# Refining a minibinder against a lytic murein transglycosylase

The target is a lytic murein transglycosylase from unclassified Synergistota.

Target sequence: METALVQAAAFWKYSIKYSAPIDLVIAVAQTESRFDPGARSPAGAAGVMQVMWRVHSGLLLANGIMDEAQLHDPELGIAAGSLLLSRYLRAEGDVKTALGRYFGGSPTVYWKRVSRNLEWLHRADIVPRLAP

Starting binder: SRRRRDDDDDDDDEIERLLEEGAGALDVLLREFRRYAEANGGSISDEELERKKAALRREIRRDLAA

The two are predicted to dock like this:
């Protein structure tokens, strides 16, 4: 489907643009929405990356994301999430703590969720190389 | 000329390195998305998927070089 290709391109482009690890961005998206651009939480987290417009609107406006509905666009939603994750990684210097800030709650609980998906992604990529 | 230049080679190498670093994760993601599409009655031929992957790589390379 065209949405899948749009998301793949966005993950690749914006992980590089914002200097965020692509595998981490993908794992967060899987954890947050399972890649559903229509996802919305009761608290107002929107899109593939579950970004909160109400919390981040100033930063998003400054970076060309002009309203909450655009967080449901697969490309712009992934751009927003990649930007936020990059900023938290730079601010914290530690992935677990940065993810806690992204989530807005317990870094230990969120890290467990994201790292499980990160492990799946890495295992799928390198499985043939485990045995001597 | 000698002054010519390791910097240009380094930029091309860095872009290709970044693209290659992301390629494995992208392949896993596209494989997962293809499975979702097939489960919902859609499909993408192998030829079309490879064509679209190549186009994405070229587009991103262009954007990074600009």

Every structure and binding outcome described here is a computational prediction, not a measurement.

## 1. What does I60S do?

In the starting design, our first baseline, I60 on the binder's second helix rests against the target's W12 and K13. Changing it to serine is predicted to impair binding. The variant has no reliably modelled pose, but a small polar side chain probably cannot replace isoleucine's hydrophobic contact with the tryptophan ring.

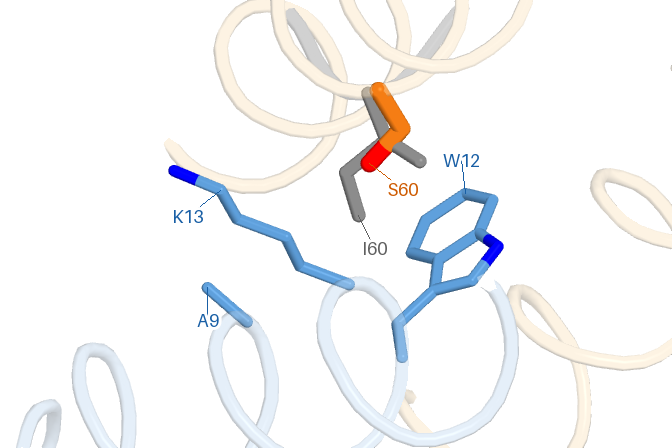
I60S beside target A9, W12 and K13, with the old side chain gray, the new one orange and target residues blue. The close-ups each come from a single predicted structure, whose polar contacts are dashed; a bond that most other predictions lack is treated as absent in the text.

## 2. How does I60V fare?

The same isoleucine, lying against target W12 and K13, now becomes valine. Predicted affinity rises sharply, and I60V joins the baseline.

V60 keeps both partners and adds target A9. Other contacts shift too, with binder K53 now reaching W12. Valine is still hydrophobic but one carbon smaller, which may let the helix settle more comfortably against the target.

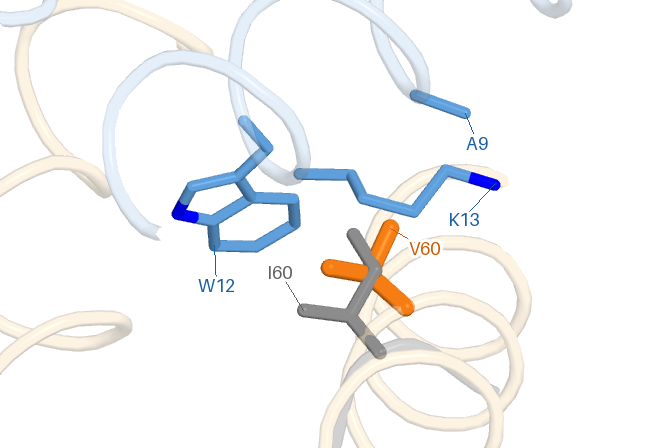
I60V with target A9, W12 and K13.

## 3. What happens with L26Y?

This variant puts tyrosine in place of L26, which sits on the binder's first helix and touches target A8, W12 and I22. The change is expected to hurt badly, so leucine stays. No dependable pose emerges; the large ring and its hydroxyl may be a poor match for this nonpolar spot.

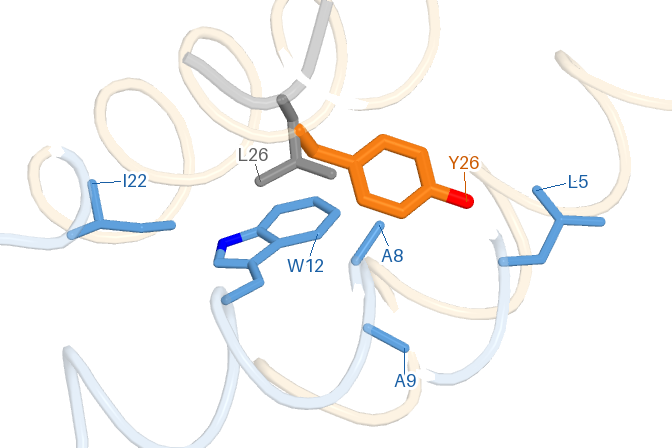
L26Y among target L5, A8, A9, W12 and I22.

## 4. What is the effect of L64E?

Near the end of the binder's second helix, L64 contacts target K13 and I16. With glutamate there, predicted affinity falls steeply, and the change is dropped.

The binder's placement becomes uncertain. Although glutamate can pair with lysine, losing the hydrophobic cover over I16 likely costs more than such a pairing could return.

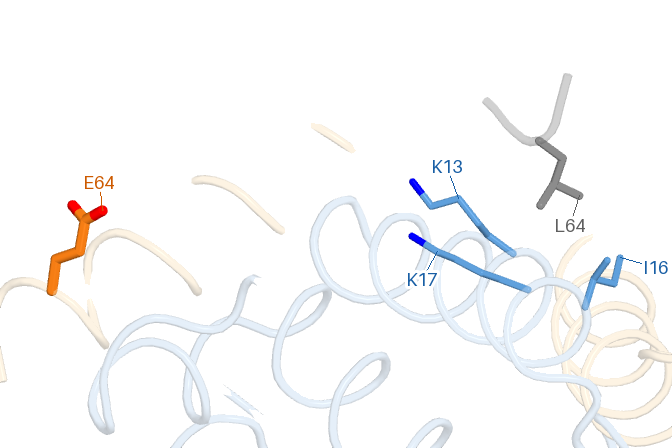
L64E laid onto the baseline's pose, near target K13, I16 and K17.

## 5. Where does L56I lead?

Binder L56, on the second helix, leans on target L5. Swapping it for its isomer, isoleucine, is predicted to improve binding, and this variant becomes the baseline.

I56 touches target A9 and W12 as well as L5. Elsewhere, binder L30 regains a contact with target A8, while the binder's L26 and L64 lose target I22 and K13, respectively. Branching closer to the backbone seems to suit this surface.

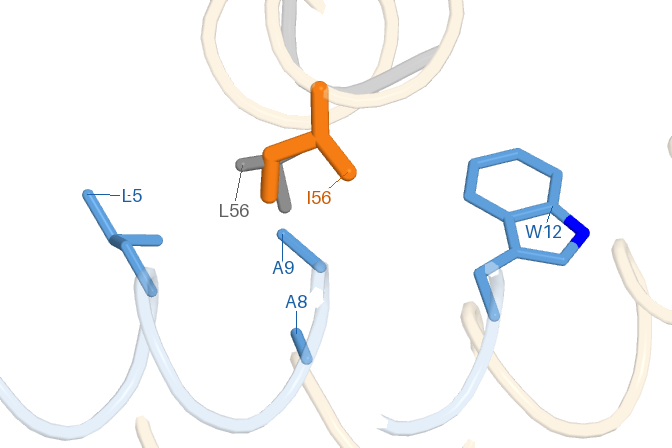
L56I with target L5, A8, A9 and W12.

## 6. What comes of D63Y?

D63, on the binder's second helix, lies against target K13 and forms a salt bridge with it. Tyrosine in its place is expected to hurt, so the aspartate remains.

The ring touches target K13, Y14 and K17, and binder E59 takes up a salt bridge to K13, but binder K53 loses target W12. The new contacts apparently do not make up for the original arrangement.

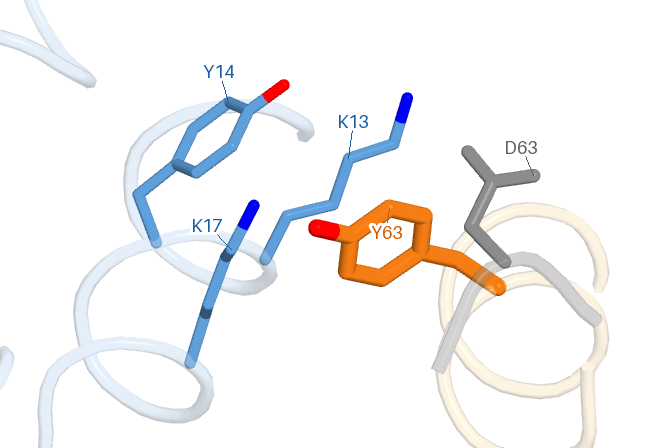
D63Y alongside target K13, Y14 and K17.

## 7. What do L26R and E59Q do together?

Binder L26 contacts target A8 and W12, while E59 on the second helix only grazes target A9. When they become arginine and glutamine, predicted affinity falls a long way. Neither change is kept.

The complex cannot be modelled with confidence. A charge in the hydrophobic site around position 26 is a plausible cause, though this variant cannot separate the two changes.

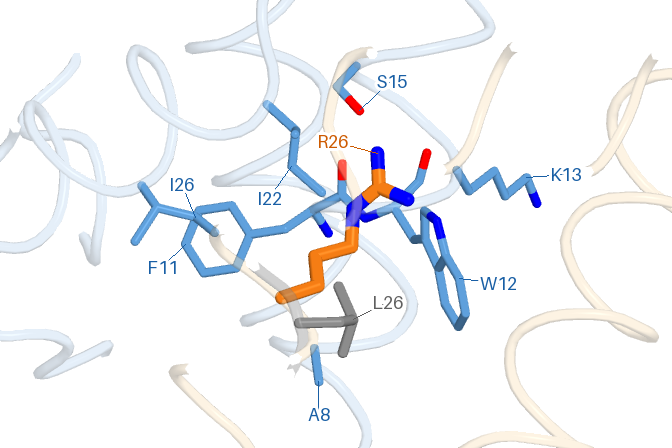
L26R laid onto the baseline's pose, among target residues including A8, F11, W12 and I22.

## 8. How does L49F affect things?

L49, on the binder's second helix, makes only glancing contact with target M1. Phenylalanine here is predicted to impair binding, leaving the baseline as it is.

F49 does settle against M1, but binder F33 and I44 lose their contacts with that methionine, and binder K53 leaves target W12. The larger ring may gain its contact by displacing others.

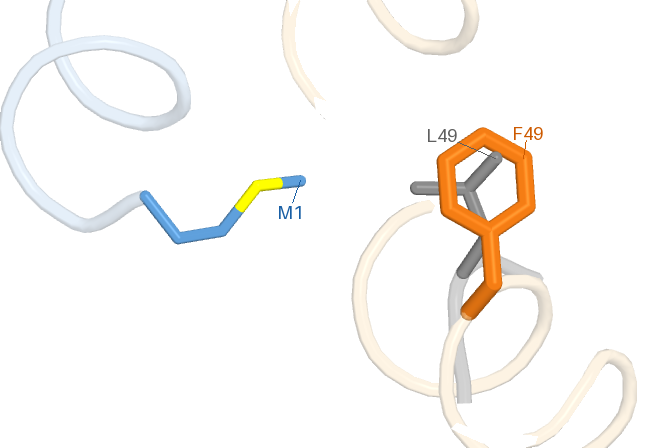
L49F next to target M1.

## 9. What about A25W with K53W?

This variant introduces a tryptophan on each binder helix, replacing A25, which brushes target I22 and I26, and K53, which lies against target W12. The pair is expected to hurt severely and is set aside.

There is no trustworthy pose to inspect. Crowding is a reasonable guess, but either ring, or both, could be responsible.

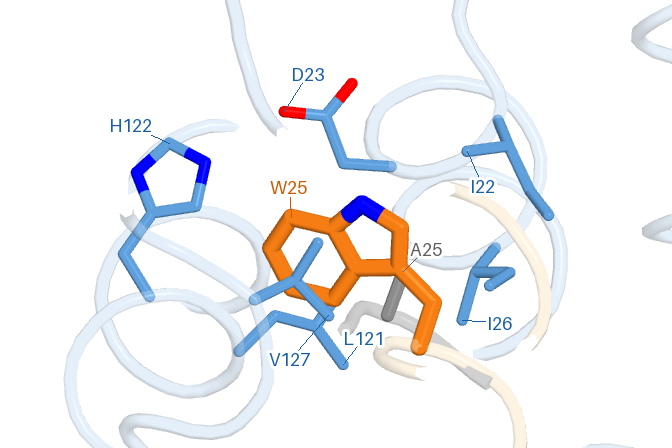
A25W among target residues including I22, I26 and L121.

## 10. How do L19E and G22L play out?

On the binder's first helix, L19 touches target W12 and I16 and makes a backbone hydrogen bond to W12. Binder G22 just skims target W12 and I22. Changing them to glutamate and leucine is predicted to impair binding greatly, so both originals stay.

The variant's pose is unresolved. Glutamate may spoil a hydrophobic contact, or leucine may need room that glycine does not; their effects cannot be told apart.

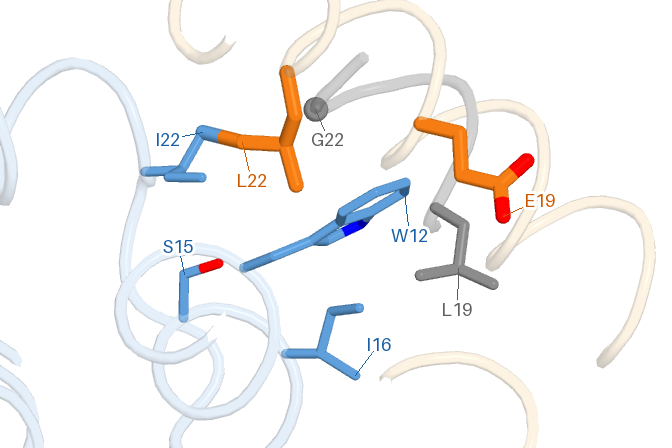
L19E and G22L with target W12, S15, I16 and I22.

## 11. What follows from D13R and L26I?

Both changes fall on the binder's first helix, where D13 has no consistent target contact and L26 touches target A8 and W12. Predicted affinity rises, and both enter the baseline.

The new isoleucine keeps those partners and adds target I22, while binder F33 gains target Q7. R13 finds no steady partner. Closer packing is a tempting explanation, but arginine could also contribute by offsetting the binder's acidic stretch, so neither change gets sole credit.

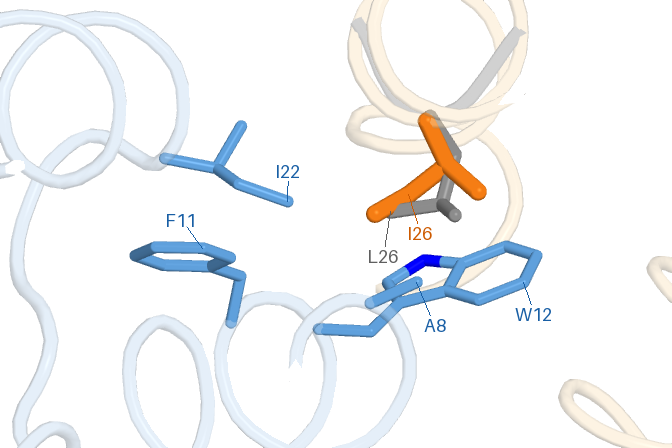
L26I with target A8, F11, W12 and I22.

## 12. What does K52L do?

K52, on the binder's second helix, rests on target L5. With leucine in its place, predicted affinity holds about level, and the baseline keeps lysine. L52 touches the same residue, suggesting that lysine's hydrocarbon stem already supplies the nonpolar contact needed here.

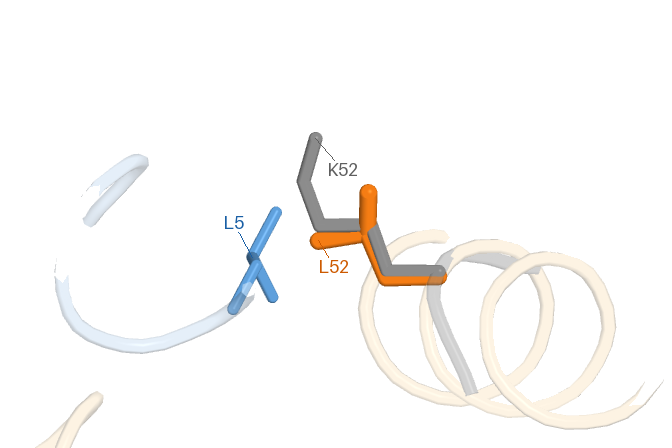
K52L beside target L5.

## 13. How does L18K fare?

This change puts lysine at L18, a residue on the binder's first helix that contacts target I16. It is expected to make little difference and is not adopted.

K18 still reaches I16, and binder L64 picks up target K17. The lysine can probably lay its stem on the target while leaving its charge in water.

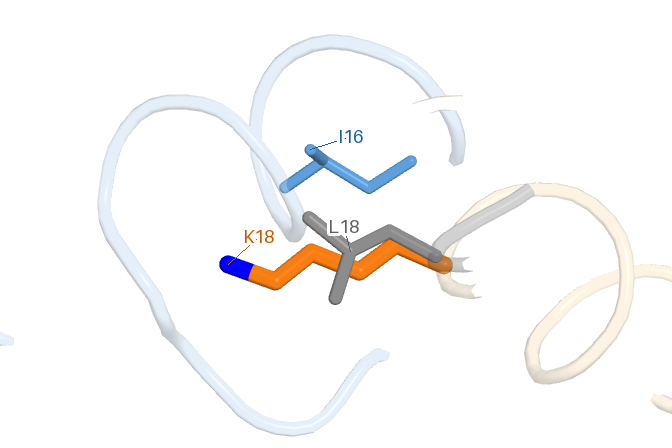
L18K beside target I16.

## 14. What happens with A23W?

A23, on the binder's first helix, scarcely reaches target W12. Enlarging it to tryptophan is expected to hurt, so alanine stays.

W23 makes fuller contact with W12, and binder L64 gains target K17, but binder K53 loses W12. That loss also accompanies D63Y and L49F, hinting that the existing packing around W12 matters, without proving it is the cause.

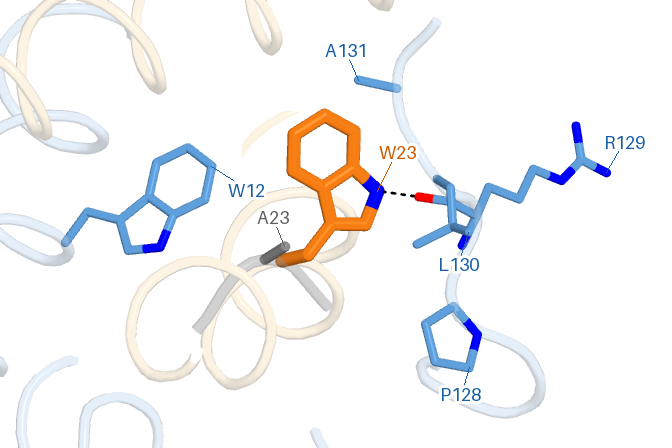
A23W with target W12, P128, R129, L130 and A131.

## 15. Where does K53H lead?

Here histidine replaces K53, which meets target W12 from the binder's second helix. Predicted binding is essentially unchanged, and so lysine is retained.

H53 maintains the W12 contact, and binder A23 now rests on that ring too. Touching W12 may matter more at this position than carrying a full positive charge.

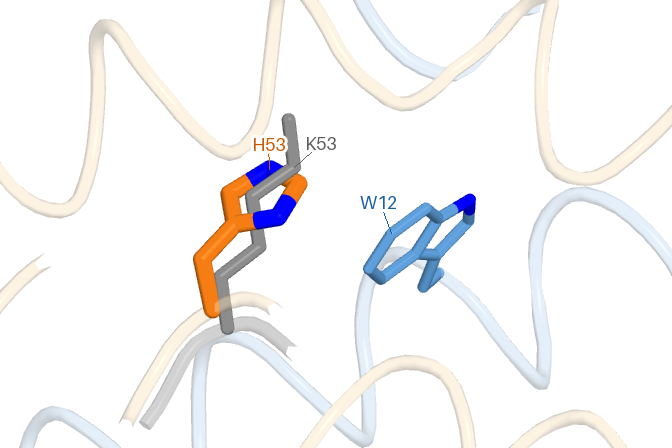
K53H next to target W12.

## 16. What is the effect of E32H?

Binder E32, on the first helix, lies against target W120. Histidine is expected neither to help nor to hurt appreciably, and the baseline stands. H32 keeps W120 and adds target F35; the contacts do not explain why this brings no gain.

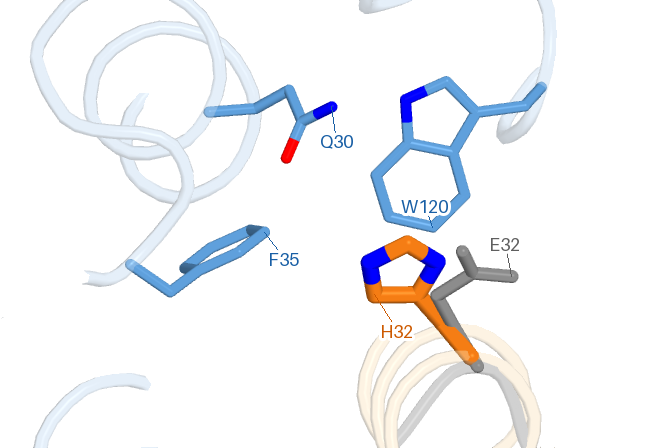
E32H with target Q30, F35 and W120.

## What the target wants from a binder

The best design carries D13R, L26I, L56I and I60V. Its interface is modelled with confidence, and it is predicted to bind far better than the start.

Final binder: SRRRRDDDDDDDREIERLLEEGAGAIDVLLREFRRYAEANGGSISDEELERKKAAIRREVRRDLAA

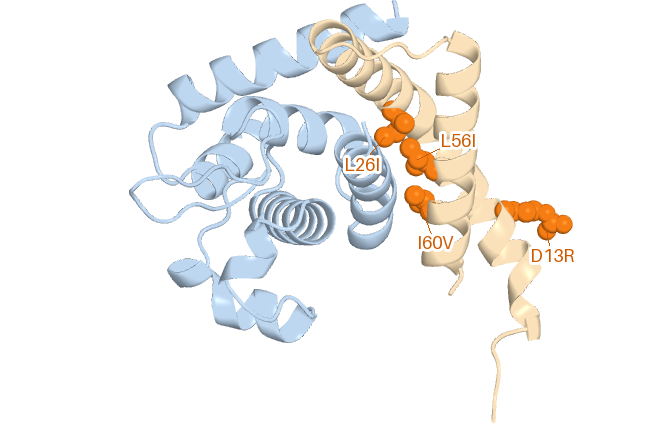
The final complex, with the target pale blue, the binder pale orange and side chains that differ from the start as orange spheres.

The predictions favor a closely fitted hydrophobic surface around the target's W12 and nearby A8, A9 and I16. On the binder, that means compact, beta-branched side chains: valine at 60, isoleucine at 56 and probably isoleucine at 26, which is tested only alongside D13R. They also favor keeping leucine at 64, probably leucine at 19, and aspartate at 63 for its salt bridge to target K13.

Binder V28, L29 and F33 extend the nonpolar interface toward target W120, F11 and F35, though no variant tests them. The binder has some freedom at 18 and 52 (leucine or lysine), 53 (lysine or histidine) and 32 (glutamate or histidine).

The predictions argue against polar or charged replacements at 60 and 64, and against the large aromatics tried at 23, 26, 49 and 63, even where those add contacts. The clearest expected gains come from small adjustments to the shape of side chains that are already hydrophobic.